# Sequence variants of a minibinder against a bacterial nuclear transport factor 2 family protein

The target is a nuclear transport factor 2 family protein from bacteria.

Target sequence: MKTFRLKDWAFVSITALLLSLCTLPTTAQELDAYWDELSRTVDAGDFEGYKVLYHADAVMVNEISESTYPIGAAFAGWKAGFDDTKAGDMDAEVTFRFSNRFIDDTTAFETGIFRYVAHPVGEEPSVSLIHFDALTIKQDGSWVMMMERQISIATQQEWDALDK

Starting binder sequence: MSKKDASIDVSQVKFEGKNYVAFVVVFKGKPTFYIFASNGDKVNIDDDATPEAKALLEEVKKVFGF

Modelled complex:
């Protein structure tokens, strides 16, 4: 809908409001940006940026290791890898493909496969394909993960089937 | 295809006019419940929880069929 511009403050206010509403991302676009930022932090070795993508009370459900634990325990183990990546001593990347995404205004439950590549300098690269679930919520305008579930090892064929 | 050792269920729960996000992890037959307020704070459902939080937990259990 286009309104006729007036030469007074009322017309400018209406136009600015409509443009603001038209440029706001959808919730699905916000979740896509969330996962892109997670990928960026891994690639950059940005540990502090990675940690703020999780709720402080987030829970890891690791079916591969048969354990559940607070996310803070995982952060302590992951720090060295992030530091190595930031220093250029390792290349790391993670990408995501989804098979099911339930997304509403403030909550998302998403299922897919993540592909993690780690390549320490002077070593052979490793590739992990993992079936996963994620529960995220919107807190103060930012998406944070409340639960990450690593389910099982995925095959290359299963990854390819989730065309990105 | 490996055998699943866990299951997860997630729901939004409205209780006494407030919205919550709840999930249950059933791991080797044992359910563990997690409840978060709409502002993202974890609801205390341990033994020292308030009567209101304990009532909320009972509603969450009913929602998941426990």
């Amino acid at each position: 809908m286009k309104t006729f511009r007036l030469k007074d403050w009322a017309f400018v206010s209406i136009t600015a409001l409509l443009l603001s509403l038209c440029t706001l991302p959808t919730t699905a676009q916000e979740l896509d940006a969330y996962w892109d930022e997670l990928s960026r932090t891994v690639d950059a070795g940005d540990f502090e940026g990675y940690k703020v993508l999780y709720h402080a009370d987030a829970v890891m459900v690791n079916e591969i290791s048969e354990s559940t634990y607070p996310i803070g325990a995982a952060f302590a183990g992951w720090k060295a890898g992030f530091d190595d990546t930031k220093a250029g001593d390792m290349d790391a990347e993670v990408t995501f493909r989804f098979s099911n995404r339930f997304i509403d205004d403030t909550t998302a439950f998403e299922t897919g496969i993540f592909r993690y590549v780690a390549h320490p300098v002077g070593e052979e690269p490793s590739v992990s394909l993992i079936h996963f679930d994620a529960l995220t919520i919107k807190q103060d305008g930012s998406w944070v993960m409340m639960m990450e579930r690593q389910i099982s090892i995925a095959t290359q064929q299963e990854w390819d089937a989730l065309d990105k | 295809m490996s055998k699943k050792d866990a299951s997860i269920d997630v729901s939004q729960v409205k209780f006494e006019g407030k919205n919550y996000v709840a999930f249950v992890v059933v791991f080797k037959g044992k359910p563990t419940f997690y409840i978060f307020a709409s502002n993202g704070d974890k609801v205390n459902i341990d033994d020292d929880a308030t009567p209101e939080a304990k009532a909320l937990l009972e509603e969450v259990k009913k929602v998941f069929g426990f």

All structures and binding effects are computed rather than measured, and may be mistaken.

## 1. G40H

G40H is predicted to be damaging, so the starting design remains the current lead. The binder's loop residue Gly40 makes a backbone hydrogen bond to target His55, whereas the variant cannot be placed reliably. The loop may need glycine's small size or flexibility.

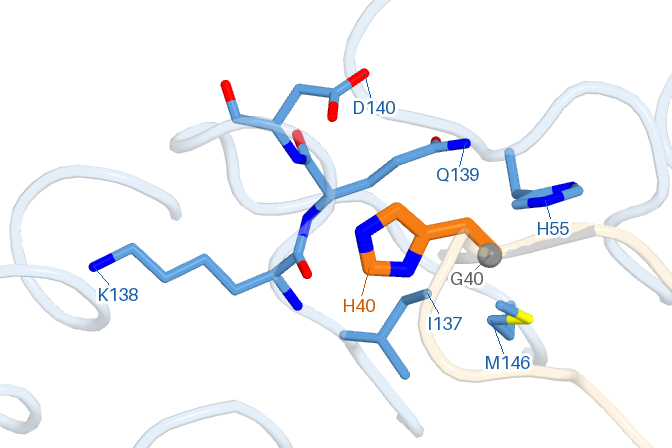
G40H overlaid on the earlier pose near target His55 and Gln139, with the old side chain gray, the new one orange and target residues blue. Throughout, dashed lines are the polar contacts of just the one model drawn; a bond that most other predictions lack is treated as absent in the text.

## 2. N39Y and G40R

Computed binding goes down with N39Y and G40R, and neither is kept. Binder Asn39 only grazes target Gln139, while Gly40 bonds to His55. The variant has no dependable pose; replacing glycine is again a plausible cause, although the mutations are not separated.

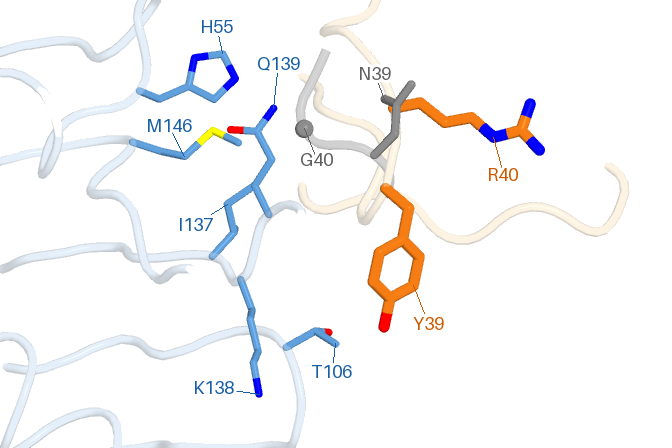
N39Y and G40R overlaid on the earlier pose near target His55, Ile137 and Gln139.

## 3. I8V

I8V is predicted to be strongly advantageous and gives the new lead. In the binder's first strand, Ile8 rests against target Met147 and Arg149; valine keeps these and adds Val61. Binder Phe23 gains target Val59, although the Ala6 backbone bond to target Arg149 and the Lys28 salt bridge to target Glu66 disappear. The shorter side chain may let the binder settle more snugly.

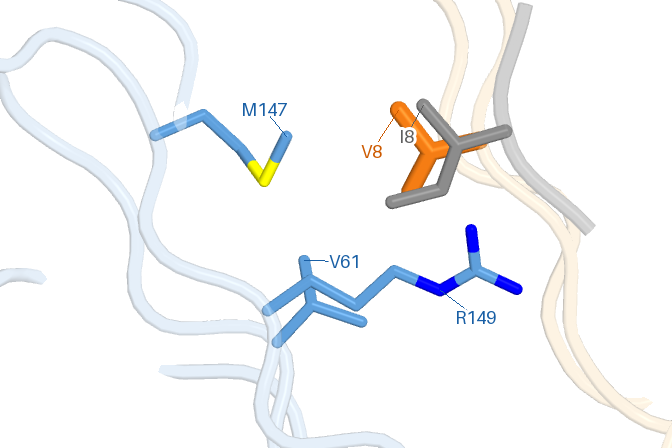
I8V with target Val61, Met147 and Arg149.

## 4. K28Y and A37D

With K28Y and A37D, computed binding goes up, and both loop mutations are carried forward. Binder Lys28 scarcely reaches target Glu66, whereas tyrosine hydrogen-bonds to it. Position 37 has no stable contact before or after, but nearby Asn39 and Gly40 gain backbone hydrogen bonds to target Gln139. Either mutation could be responsible.

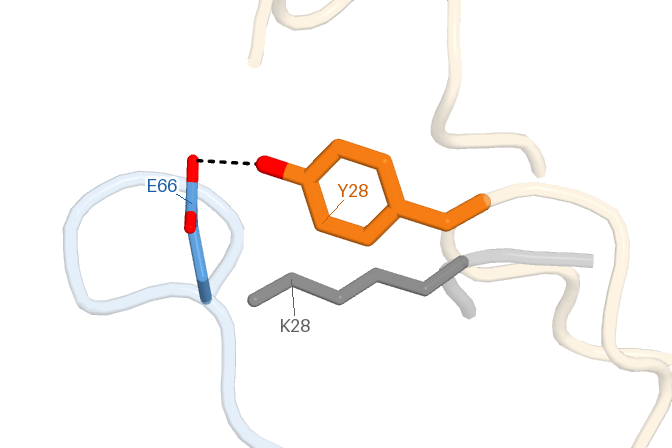
K28Y with target Glu66.

## 5. F27N and Y34F

Together, F27N and Y34F are predicted to be severely damaging, and the lead stands. Phe27, in the binder's second strand, covers target Val61, Glu63, Glu66, Ser67 and Thr68; Tyr34, in the third, lies against target Val59. The variant gives up a ring at one site and a hydroxyl at the other, and yields no reliable pose to show which matters.

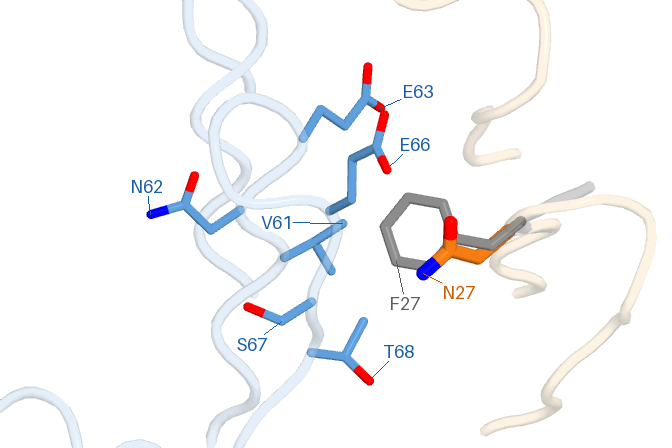
F27N overlaid on the earlier pose near target Val61, Glu66 and Thr68.

## 6. V25I

V25I lowers computed binding and is dropped. Both side chains contact target Val61 from the second strand, but the pose shifts. Binder Ala6 recovers its bond to target Arg149, while Phe23, Phe27 and Asn39 lose target Val59, Glu63 and Gln139, respectively. The added bulk may displace the binder.

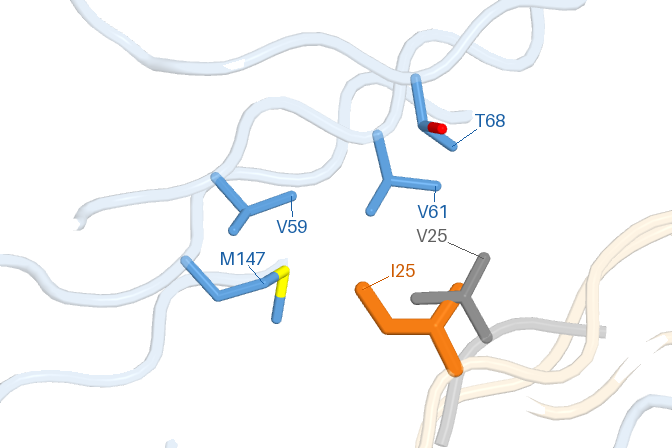
V25I with target Val59, Val61, Thr68 and Met147.

## 7. K3L and F27N

K3L with F27N is predicted to be tolerated, without displacing the lead. Binder loop position 3 makes no lasting contact either way. Asn27 trades the ring's broad packing for a hydrogen bond to target Thr68, and binder Asn39 loses its bond to Gln139. This tolerance suggests that Y34F, alone or in combination, caused the drop in variant 5.

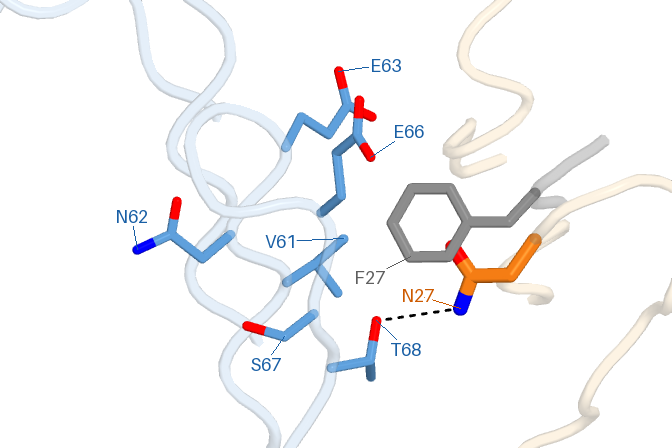
F27N with target Val61, Glu66, Ser67 and Thr68.

## 8. A6I

Computed binding goes up with A6I, which joins the current lead. Ala6, in the first strand, touches target Glu63; isoleucine also reaches Glu66, plausibly by covering the nonpolar stems of these glutamates. Binder Val8 renews its contact with target Met147, while Phe27 loses target Glu63 and Asn39 its bond to Gln139.

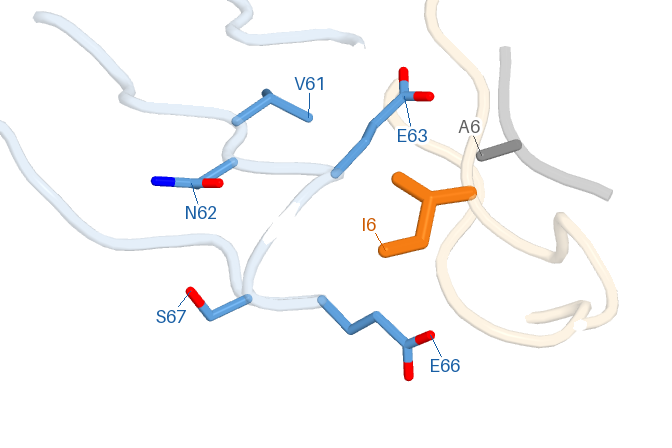
A6I with target Val61, Glu63 and Glu66.

## 9. V8D

V8D leaves computed binding about level and is not adopted. Aspartate gives up valine's contacts with target Val61, Met147 and Arg149. Binder Ile6 moves from target Glu63 and Glu66 to Phe102 and Phe109, and binder Ser7 also meets Phe109. This rearrangement may offset the lost packing.

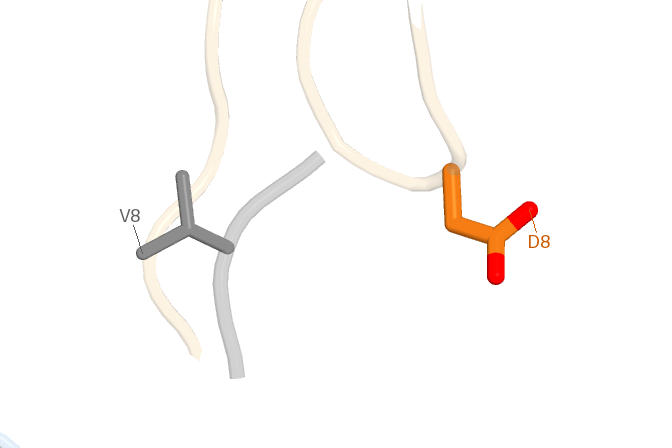
V8D, with the earlier binder overlaid on the new pose and no target residue close enough to draw.

## 10. S2K

S2K is predicted to be neutral, and the lead keeps Ser2. Neither residue engages the target steadily from this loop, which probably explains the indifference to added charge.

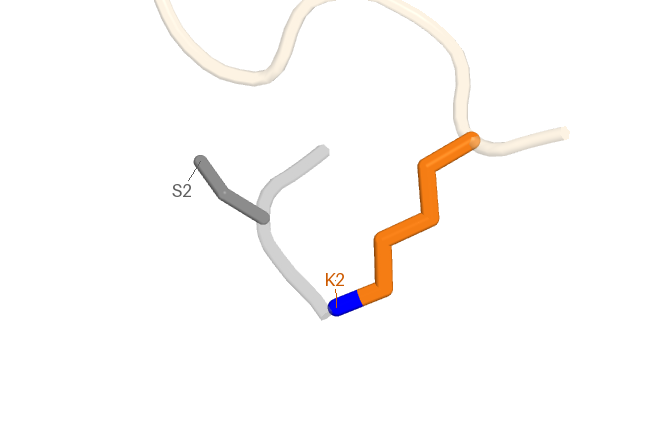
S2K, with the earlier binder overlaid on the new pose and no target residue in range.

## 11. V21F

Computed binding goes down with V21F, so valine stays. In the second strand, Val21 sits against target Thr107 and Leu135. Phenylalanine adds Ile137, but binder Ile6 loses target Glu66 and binder Asp41 loses a hydrogen bond to Gln139. Accommodating the ring seems to cost contacts elsewhere.

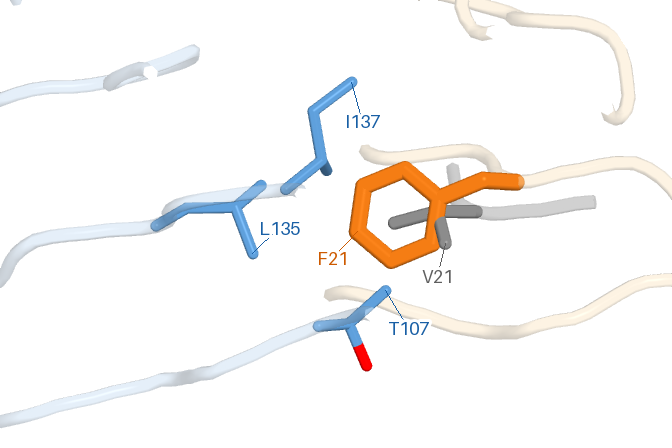
V21F with target Thr107, Leu135 and Ile137.

## 12. Y34I

Y34I is predicted to be highly damaging and is discarded. Binder Tyr34 contacts target Val59, and with isoleucine no credible complex emerges. Alongside variant 5, this suggests that hydrophobicity alone is insufficient, though the contacts reveal no role for the hydroxyl.

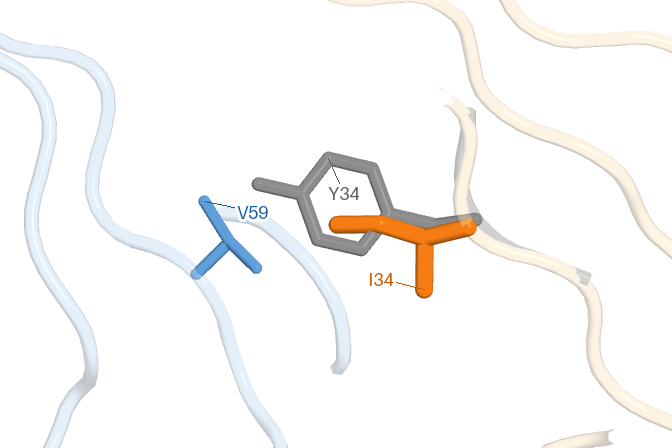
Y34I overlaid on the earlier pose beside target Val59.

## 13. N39L

N39L makes little difference to computed binding, and the lead is unchanged. Asparagine and leucine both merely brush target Gln139, so this loop side chain appears to contribute little.

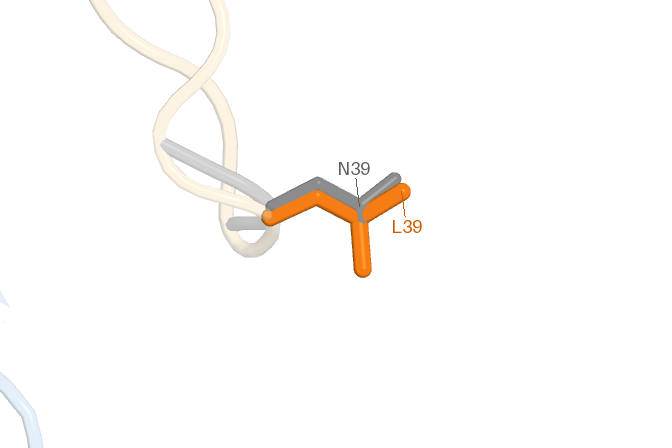
N39L, with no target residue near enough to show.

## 14. V8Q

Computed binding goes down sharply with V8Q, which is rejected. Glutamine keeps target Arg149 and hydrogen-bonds to Asp133, but loses Val61 and Met147. Since aspartate is tolerated here, polarity alone is an unlikely cause; the longer side chain may fit poorly.

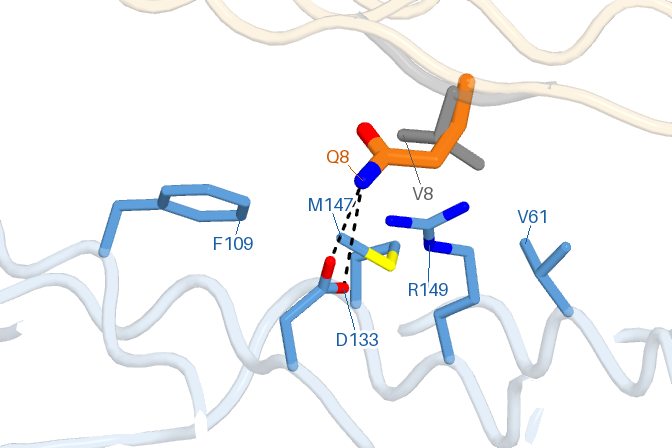
V8Q with target Val61, Asp133, Met147 and Arg149.

## 15. V8W

V8W is predicted to be very damaging, and Val8 stays. The variant cannot be positioned with confidence. Tryptophan probably overfills the space among target Val61, Met147 and Arg149, consistent with the shorter residues faring best here.

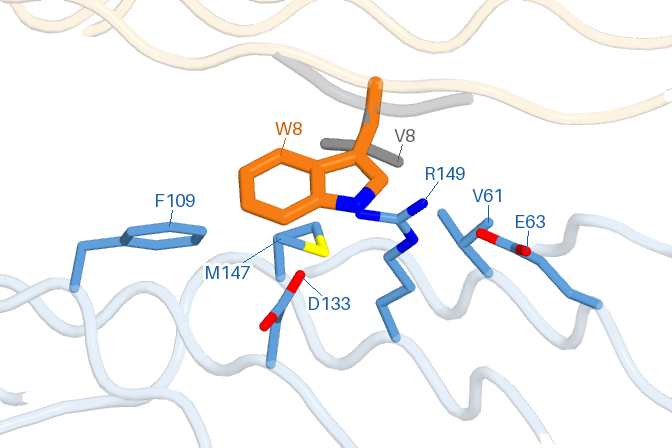
V8W overlaid on the earlier pose near target Val61, Met147 and Arg149.

## 16. Q12M and F27D

Combining Q12M and F27D sends computed binding down, and neither is retained. First-strand position 12 exchanges a hydrogen bond to target Asp104 for packing against Thr107. Position 27 loses target Glu66 and Ser67 and only skims Thr68, while binder Ile6 leaves target Glu63 and gains Ser67 and Thr68. The lost bond or a negative charge near the target's glutamates could each be responsible.

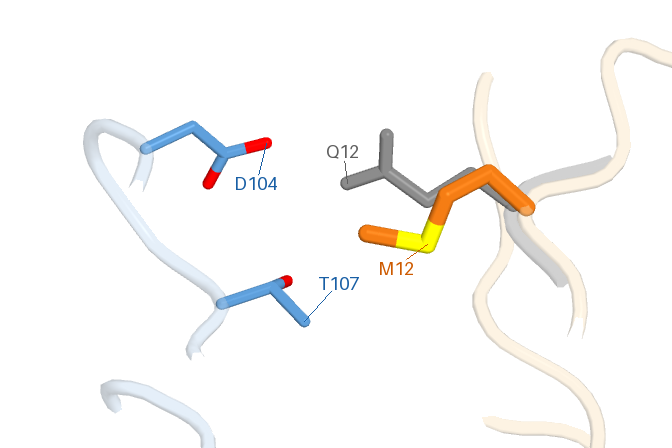
Q12M with target Asp104 and Thr107.

## 17. S38A

S38A is predicted to be tolerated but is not carried forward. This loop position has no persistent target contact with either residue. Binder Phe23 picks up target Met146, with no evident benefit.

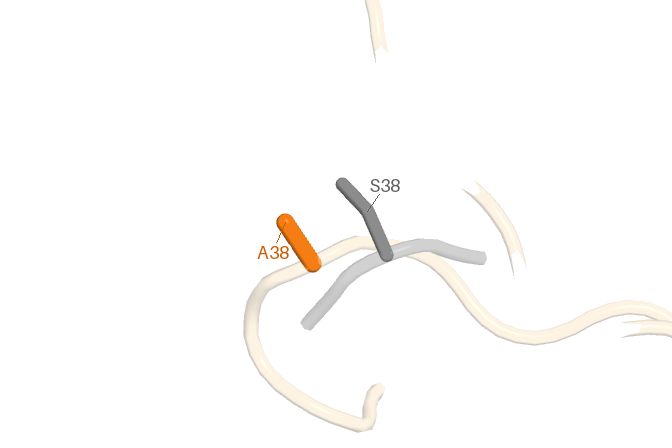
S38A, with no target residue within drawing distance.

## 18. F23I

With F23I, computed binding goes down steeply, and the lead holds. Phe23, in the second strand, spans target Val59, Leu135 and Met147. Isoleucine misses Val59, and binder Val21 loses target Thr107. The ring's reach seems necessary to cover this hydrophobic surface.

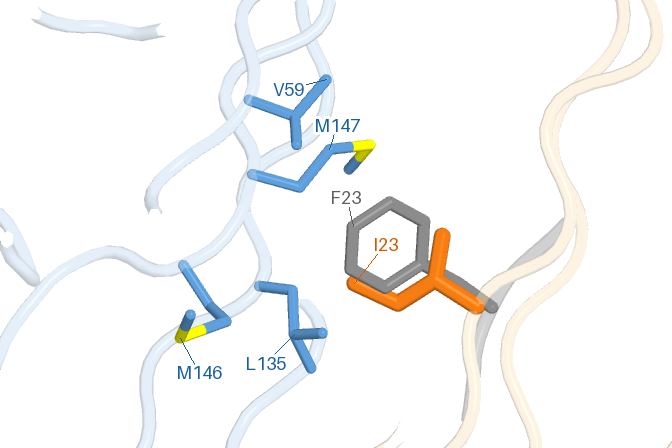
F23I with target Val59, Leu135, Met146 and Met147.

## Final design and target preferences

The best design is variant 8, carrying A6I, I8V, K28Y and A37D. Its computed binding is far above that of the start, and its interface is modelled with confidence.

Final sequence: MSKKDISVDVSQVKFEGKNYVAFVVVFYGKPTFYIFDSNGDKVNIDDDATPEAKALLEEVKKVFGF

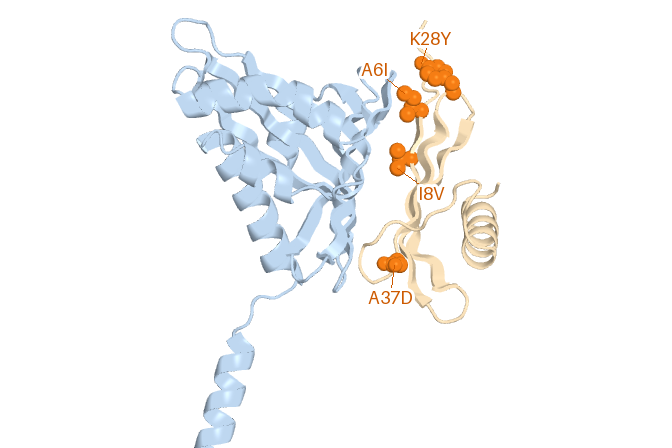
The final complex, with the target pale blue, the binder pale orange and side chains that differ from the start as orange spheres.

The predictions favor binder strands that lay closely fitted nonpolar side chains across target Val59, Val61, Leu135 and Met147. They prefer compact valines at binder positions 8, 21 and 25, phenylalanine at 23, tyrosine at 34 and isoleucine over alanine at 6. Binder Val10 and Phe36 also pack against the target but are untested.

Around this core, the favored design hydrogen-bonds through Gln12 to target Asp104, Tyr28 to target Glu66, and the Gly40 backbone to target His55 and Gln139, although the separate value of Gln12 and Tyr28 is unresolved. Binder positions 2, 3, 38 and 39 accept some change, as does 27 with asparagine. The predictions argue against enlarging the valines at 8, 21 and 25, replacing Gly40 with a bulky residue, or giving up Phe23 or Tyr34.